An arginine at the end of a helix, close to a histidine-bearing loop, marks this site on the DeoR/PRD/PTS regulatory domain-containing protein of Listeria seeligeri. The binder is a helical, 63-residue minibinder.

Target sequence: MLGAIIQEQTDFNGGFLADFFGADFFARSKLTSKSAILEEMVNSLRAQDIVGADFLSSVLERERLGSTVLGTGIAIPHPLGLMAKDTKIVIRILDKPIKWGQKQTIQVIFLLCISKNDYEEAINIYELLVGLVREEYLEKLANLAGFKEFIRLAEEVLKKK

Starting binder sequence: MTIEEKYEEINTEEGYQKILSFVEEVMKEKGASEEEIRKAKAELFVELMSDPEKFLAYAELVK

Co-folded model of the target and the binder:
């Protein structure tokens, strides 16, 4: 019987942010090409067996149909449909803004990796990301020291919703 | 204007909200429950994210 396991439960262990965001999926990037950035982000998911071999091609095809820029400075690339074994949002913060759509530049990228079991969360994730755009958090996002600071900003946005 | 250019003009929070609100209003008029409406909006949102041509078609419908 392991009933004496010392396990501290915290407010974030079972919460929305803890479920879908993680330090392993948060990083800065020096890459400057859209396809190279997307490939690297998808490879981070593949390294943890979250997505299959077709995920990258689906993300690239979805981008070809119409870029996924979300307001000024943020892109939310995602595949055609729901193609993941688990839901994780991959975050990359670029050293310099790059062109992503026809006329837009971005500096922060949220790759949306959503499982079929979590389809109801897609709109909630989108609303969080819109909140980051609307609350003028782009400069703060671009200058984050790390993942814990991202979570604090996301918590601020969620409190205002 | 290309499909991509049209899509970029409407691919906004306001664009999504207009479509989802229209569907919600129609479903309320037909007596759908709040749970049914929430699930339908979530399913539609995924379809709109995944398919720019479908998004454009819905955007024309709700004008």
């Amino acid at each position: 019987m392991l009933g004496a396991i010392i396990q501290e439960q915290t407010d974030f262990n079972g919460g929305f942010l803890a479920d879908f965001f993680g330090a392993d999926f948060f990083a800065r990037s020096k890459l400057t090409s859209k396809s190279a950035i997307l490939e690297e982000m998808v490879n981070s998911l593949r390294a943890q067996d979250i997505v299959g071999a077709d995920f990258l091609s689906s993300v690239l095809e979805r981008e070809r149909l119409g870029s996924t820029v979300l307001g000024t400075g943020i892109a939310i690339p995602h595949p055609l449909g729901l193609m993941a074994k688990d839901t994780k949002i991959v975050i990359r913060i670029l050293d310099k803004p790059i062109k992503w759509g026809q006329k837009q530049t971005i500096q922060v990228i949220f790759l949306l990796c959503i499982s079929k079991n979590d389809y109801e969360e897609a709109i909630n994730i989108y609303e969080l990301l819109v909140g980051l755009v609307r609350e003028e958090y782009l400069e703060k996002l671009a200058n984050l020291a790390g993942f814990k600071e991202f979570i604090r900003l996301a918590e601020e946005v969620l409190k205002k919703k | 204007m290309t499909i991509e250019e049209k899509y970029e003009e409407i691919n906004t929070e306001e664009g999504y909200q207009k479509i989802l609100s229209f569907v919600e209003e129609v479903m309320k008029e037909k007596g759908a429950s709040e749970e049914e409406i929430r699930k339908a909006k979530a399913e539609l949102f995924v379809e709109l994210m995944s398919d720019p041509e479908k998004f454009l078609a819905y955007a024309e419908l709700v004008k």

That arginine is target R62, contacted at the start by binder Y7, M49 and P52. All structures and outcomes here are computed, and none has been confirmed by experiment. Each step mutates the template, meaning the best design so far, and is compared with it.

## Step 1: Y7→R

The Y7→R variant is predicted to bind more weakly than the template. In binder helix 1, Y7 hydrogen-bonds to target R62 and rests against G66, whereas arginine finds no lasting partner. A positive charge beside R62 is plausibly unwelcome. Binder E13 also loses its salt bridge to target R134.

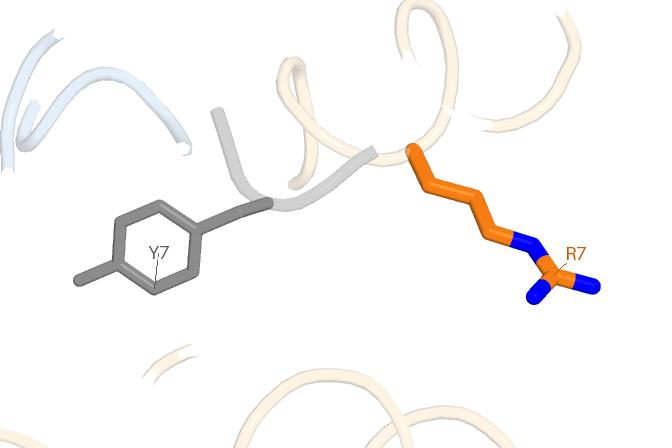
Y7→R, with the old binder laid onto the new pose, the old side chain gray and the new one orange; target residues, blue in other close-ups, are too distant to draw. Only one of the repeated predictions is pictured each time, with dashes for its possible hydrogen bonds; only those that persist from model to model count as bonds in the text.

## Step 2: A42→V

A42→V sharply weakens predicted affinity. Binder A42, in helix 3, lies against target Y119 and E120. The valine variant cannot be placed reliably, so its contacts are unknown, but a side chain that branches so near the backbone may crowd this spot.

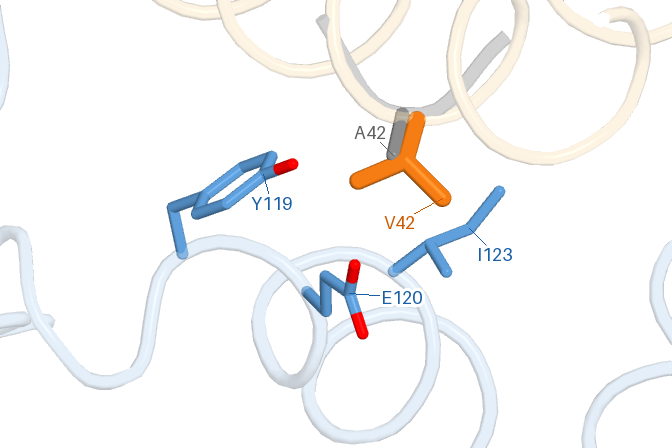
A42→V with target Y119, E120 and I123.

## Step 3: T12→L

With T12→L, modelled binding improves. In helix 2, the threonine only grazes target Y126, and leucine brushes V69 and L70 as well. A nonpolar side chain probably suits these neighbours, though such light contacts explain little. Elsewhere, binder E8 gains hydrogen bonds with target S67 and Q104. L12 joins the template.

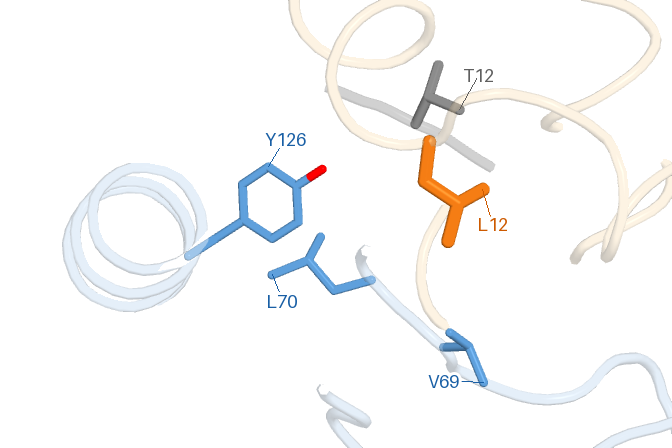
T12→L with target V69, L70 and Y126.

## Step 4: S50→N

Binding of the S50→N variant is computed to be weaker than the template's. At this helix 3 position, both side chains touch target L80 and hydrogen-bond to the G81 backbone, so the contacts do not explain the loss.

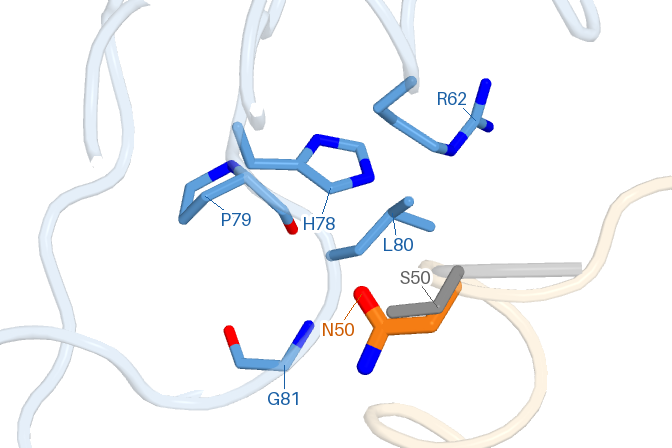
S50→N with target R62, H78, P79, L80 and G81.

## Step 5: S50→E

S50→E lowers expected affinity. Glutamate keeps serine's contact with target L80 and its bond to the G81 backbone, and also leans on G81. Since asparagine loses too, this loop may prefer a small partner. S50 stays.

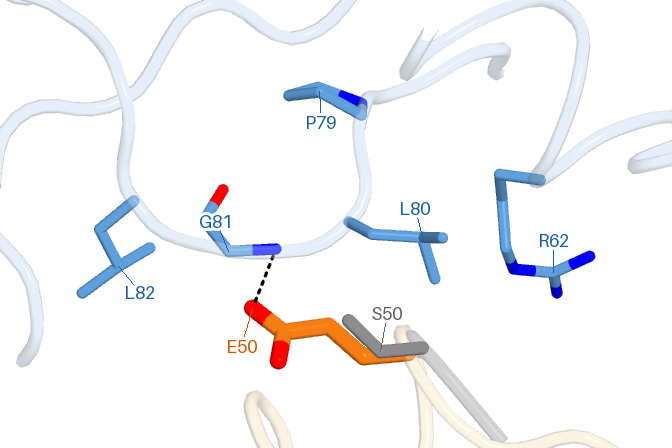
S50→E with target R62, P79, L80, G81 and L82.

## Step 6: A42→S

The binder takes A42→S, and predicted binding is about unchanged. Alanine sits against target Y119 and E120, while serine touches E120 and I123 and hydrogen-bonds to the backbone of that target helix. Binder E8 meanwhile loses its hold on target S67, which may offset the gain. The template keeps A42.

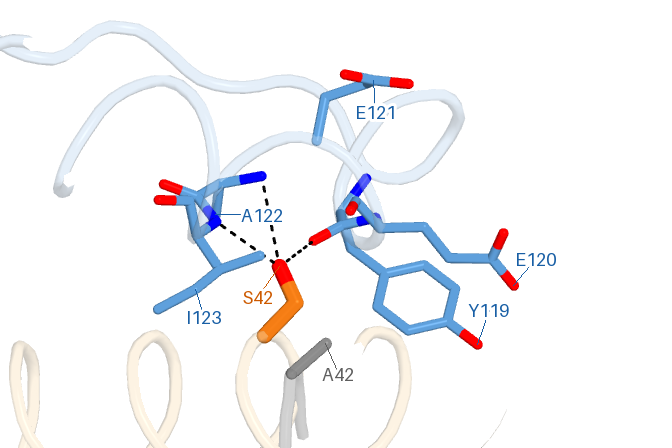
A42→S with target Y119 through I123.

## Step 7: E4→K

The E4→K variant is modelled as binding more strongly than the template. In helix 1, glutamate's hydrogen bond to target Q102 gives way to lysine lying against L65. The long hydrocarbon stem of lysine may be what suits that leucine. K4 is carried forward with L12.

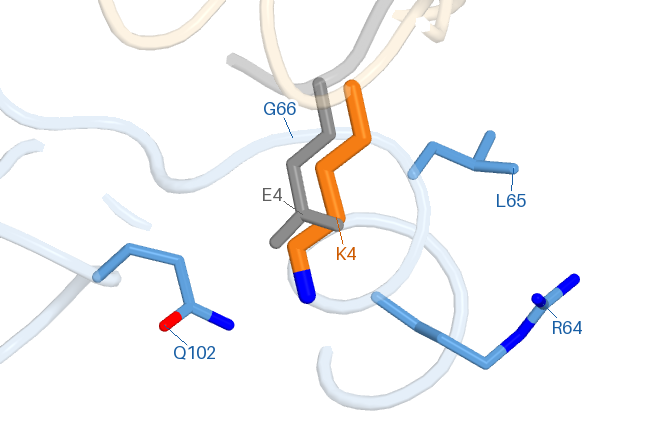
E4→K with target R64, L65, G66 and Q102.

## Step 8: A42→S

A42→S, now alongside K4, leaves computed affinity about where it is. Serine again trades alanine's packing against target Y119 for I123 and adds hydrogen bonds to the nearby backbone. Binder Y7 loses its bond to target R62, however, and binder E8 its bond to the S67 backbone. New bonds in one place need not improve the whole interface, and A42 remains.

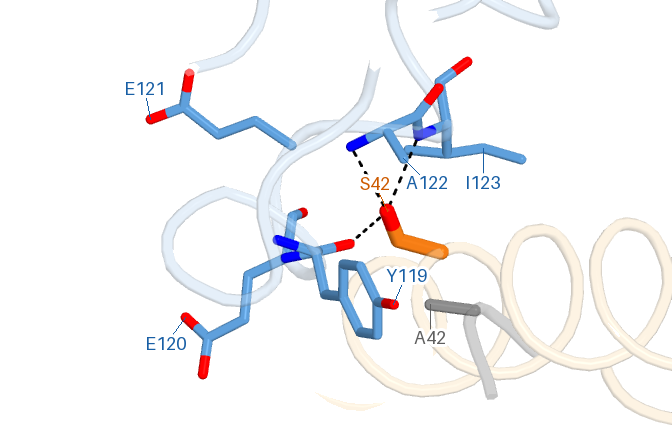
A42→S in the K4 binder, with target Y119 through I123.

## Step 9: K4→S + V46→A

K4→S + V46→A brings a large decline in predicted binding. Binder position 4 exchanges packing against target L65 for hydrogen bonds to the R64 and L65 backbone. In helix 3, V46 touches target L82, while alanine touches Y119 instead. Losing nonpolar contact with both leucines is a plausible cause, but neither mutation is tested alone.

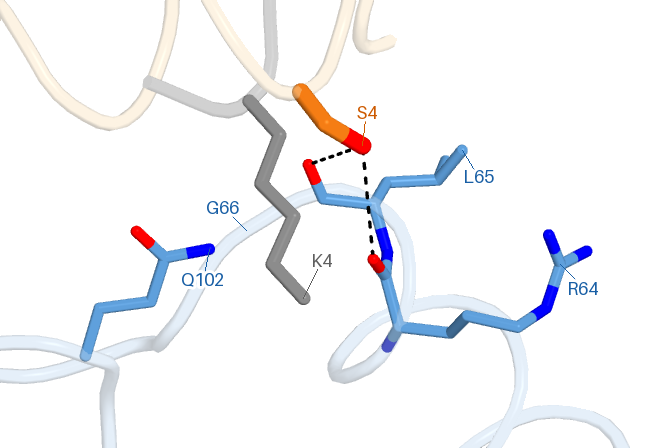
K4→S with target R64, L65, G66 and Q102.

## Step 10: E8→H

The E8→H variant is expected to bind far more weakly than the template. From helix 1, E8 nestles against target G66 and S67 and hydrogen-bonds to the S67 side chain and the S67 and Q102 backbones, while its own backbone bonds to Q104. Histidine merely skims Q102. Its rigid ring probably cannot replace a flexible carboxylate that accepts several hydrogen bonds.

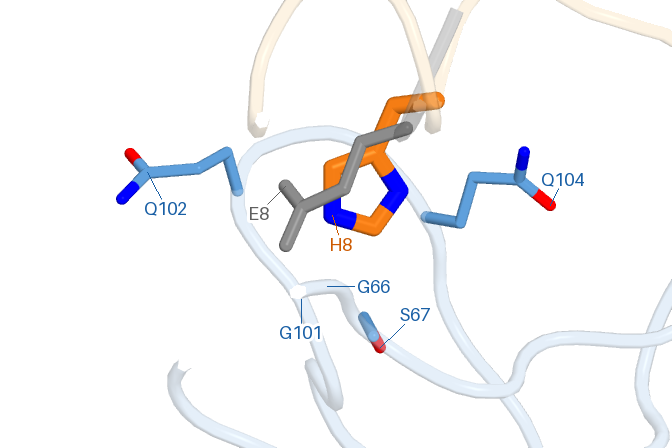
E8→H with target G66, S67, G101, Q102 and Q104.

## Step 11: V46→L

V46→L leaves modelled affinity much as it is. Leucine retains valine's contact with target L82 and also reaches Y119 and A122. There seems to be room for a larger aliphatic group, but the extra contact brings no clear benefit, and the template is unchanged.

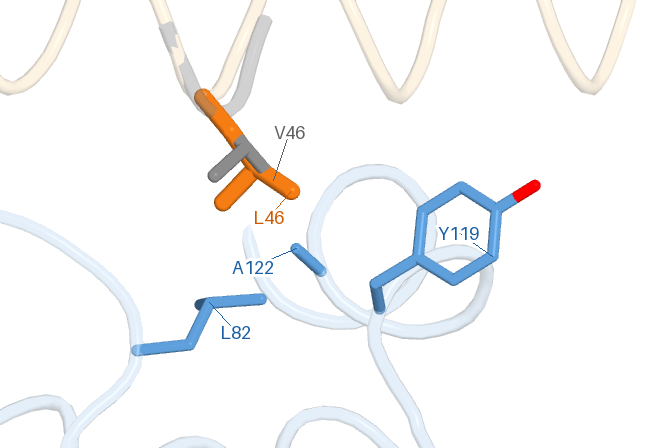
V46→L with target L82, Y119 and A122.

## Step 12: Y7→I

After Y7→I, computed binding declines. Isoleucine still meets target G66 but cannot make tyrosine's hydrogen bond to R62, and neighbouring binder E8 loses its bonds with target Q102 and Q104. Together with the arginine result, this suggests that tyrosine is valued for combining packing with a polar tip.

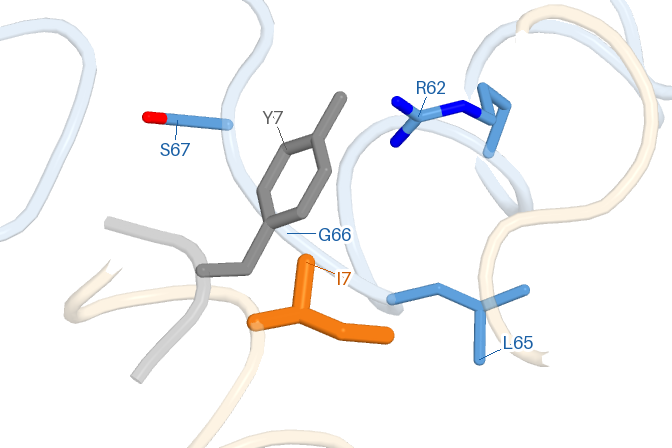
Y7→I with target R62, L65, G66 and S67.

## Step 13: L12→M + A42→Y

Predicted binding of the L12→M + A42→Y variant is weaker than the template's. Methionine, like leucine, makes only glancing contact. Tyrosine keeps alanine's target partners Y119 and E120 and adds I123, while binder K4 comes off target L65. Bulk at 42 may shift the binder, although the two mutations cannot be separated here.

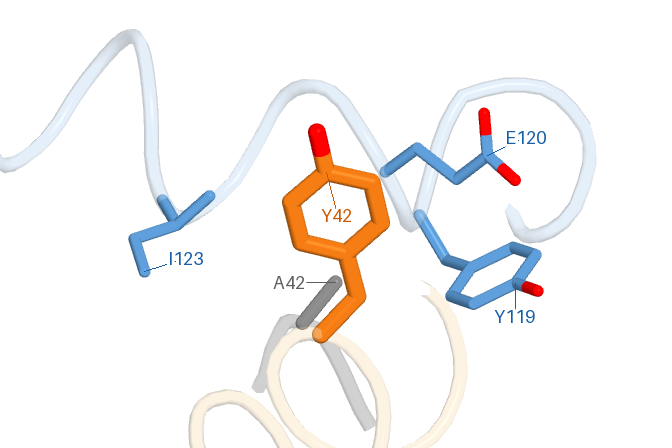
A42→Y with target Y119, E120 and I123.

## Step 14: Y7→F + E8→S

Y7→F + E8→S reduces expected affinity. Phenylalanine stays against target G66 but has no hydroxyl to bond with R62. Serine, much shorter than glutamate, keeps none of the links to target G66, S67, Q102 and Q104. The backbone of binder M49 also lets go of R62. Either mutation could account for the loss.

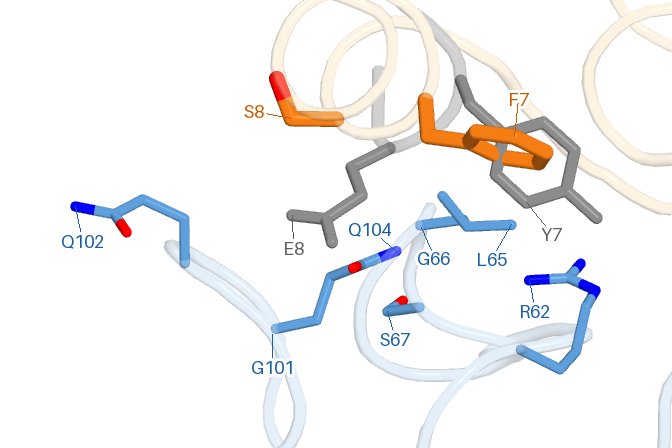
Y7→F + E8→S with target residues including R62, G66, S67, Q102 and Q104.

## Step 15: K39→F

K39→F produces essentially no change in modelled binding. In helix 3, lysine and phenylalanine both lie against target E120, which suggests that the positive charge contributes little despite its acidic neighbour. K39 is retained.

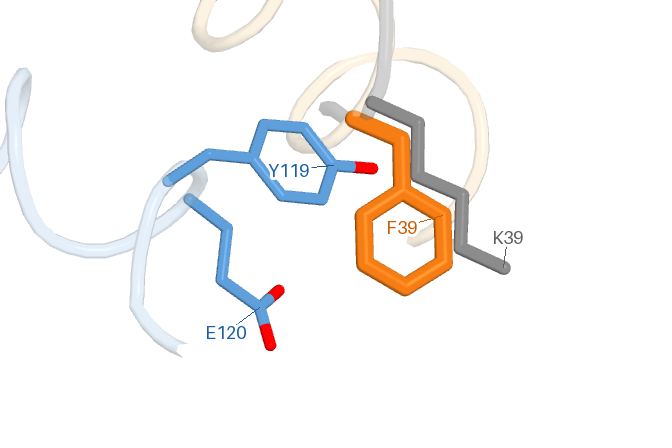
K39→F with target Y119 and E120.

## Step 16: L20→F + V46→I

The L20→F + V46→I variant is predicted to bind more strongly than the template. In helix 2, phenylalanine keeps leucine's contact with target I123 and adds Y126. Isoleucine keeps valine's contact with target L82 and adds A122. Binder L12 now settles onto target V69 and L70, and the backbones of binder E13 and target L70 form a hydrogen bond. Fuller nonpolar packing is a likely reason, though neither mutation can be credited alone. Both are kept.

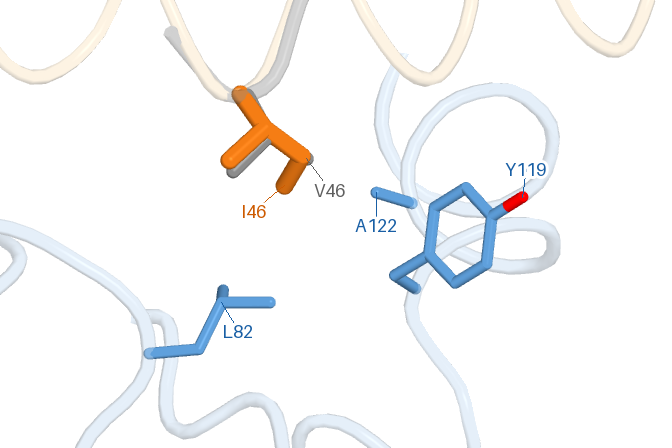
V46→I with target L82, Y119 and A122.

## The resulting design

The best design carries E4→K + T12→L + L20→F + V46→I. It is predicted to bind far better than the starting binder, and its interface is modelled with confidence.

Final sequence: MTIKEKYEEINLEEGYQKIFSFVEEVMKEKGASEEEIRKAKAELFIELMSDPEKFLAYAELVK

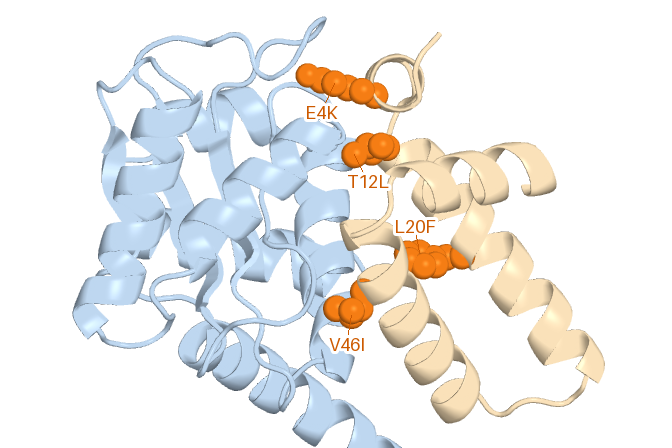
The final complex, with the target pale blue, the binder pale orange and the side chains that differ from the start as orange spheres.

## What the target wants

In helix 1, the predictions favor tyrosine at binder position 7, bonding to target R62, and glutamate at 8, bonding to target S67 and Q102. Lysine at 4, against target L65, is preferred to glutamate.

Further along, they favor nonpolar side chains: leucine at 12 against target T68, V69 and L70, and, as a pair, phenylalanine at 20 on target I123 and Y126 with isoleucine at 46 on target L82 and A122. Small residues suit binder positions 42 (alanine or serine) and 50 (serine), while 39 accepts lysine or phenylalanine. Binder E13, Y16, F45, M49 and P52 also line the interface, but no substitutes are tested.

The predictions argue against replacing binder Y7 or E8, putting valine at 42, or putting asparagine or glutamate at 50. Tyrosine at 42, serine at 4 and alanine at 46 are also suspect, though each is seen only beside a second mutation.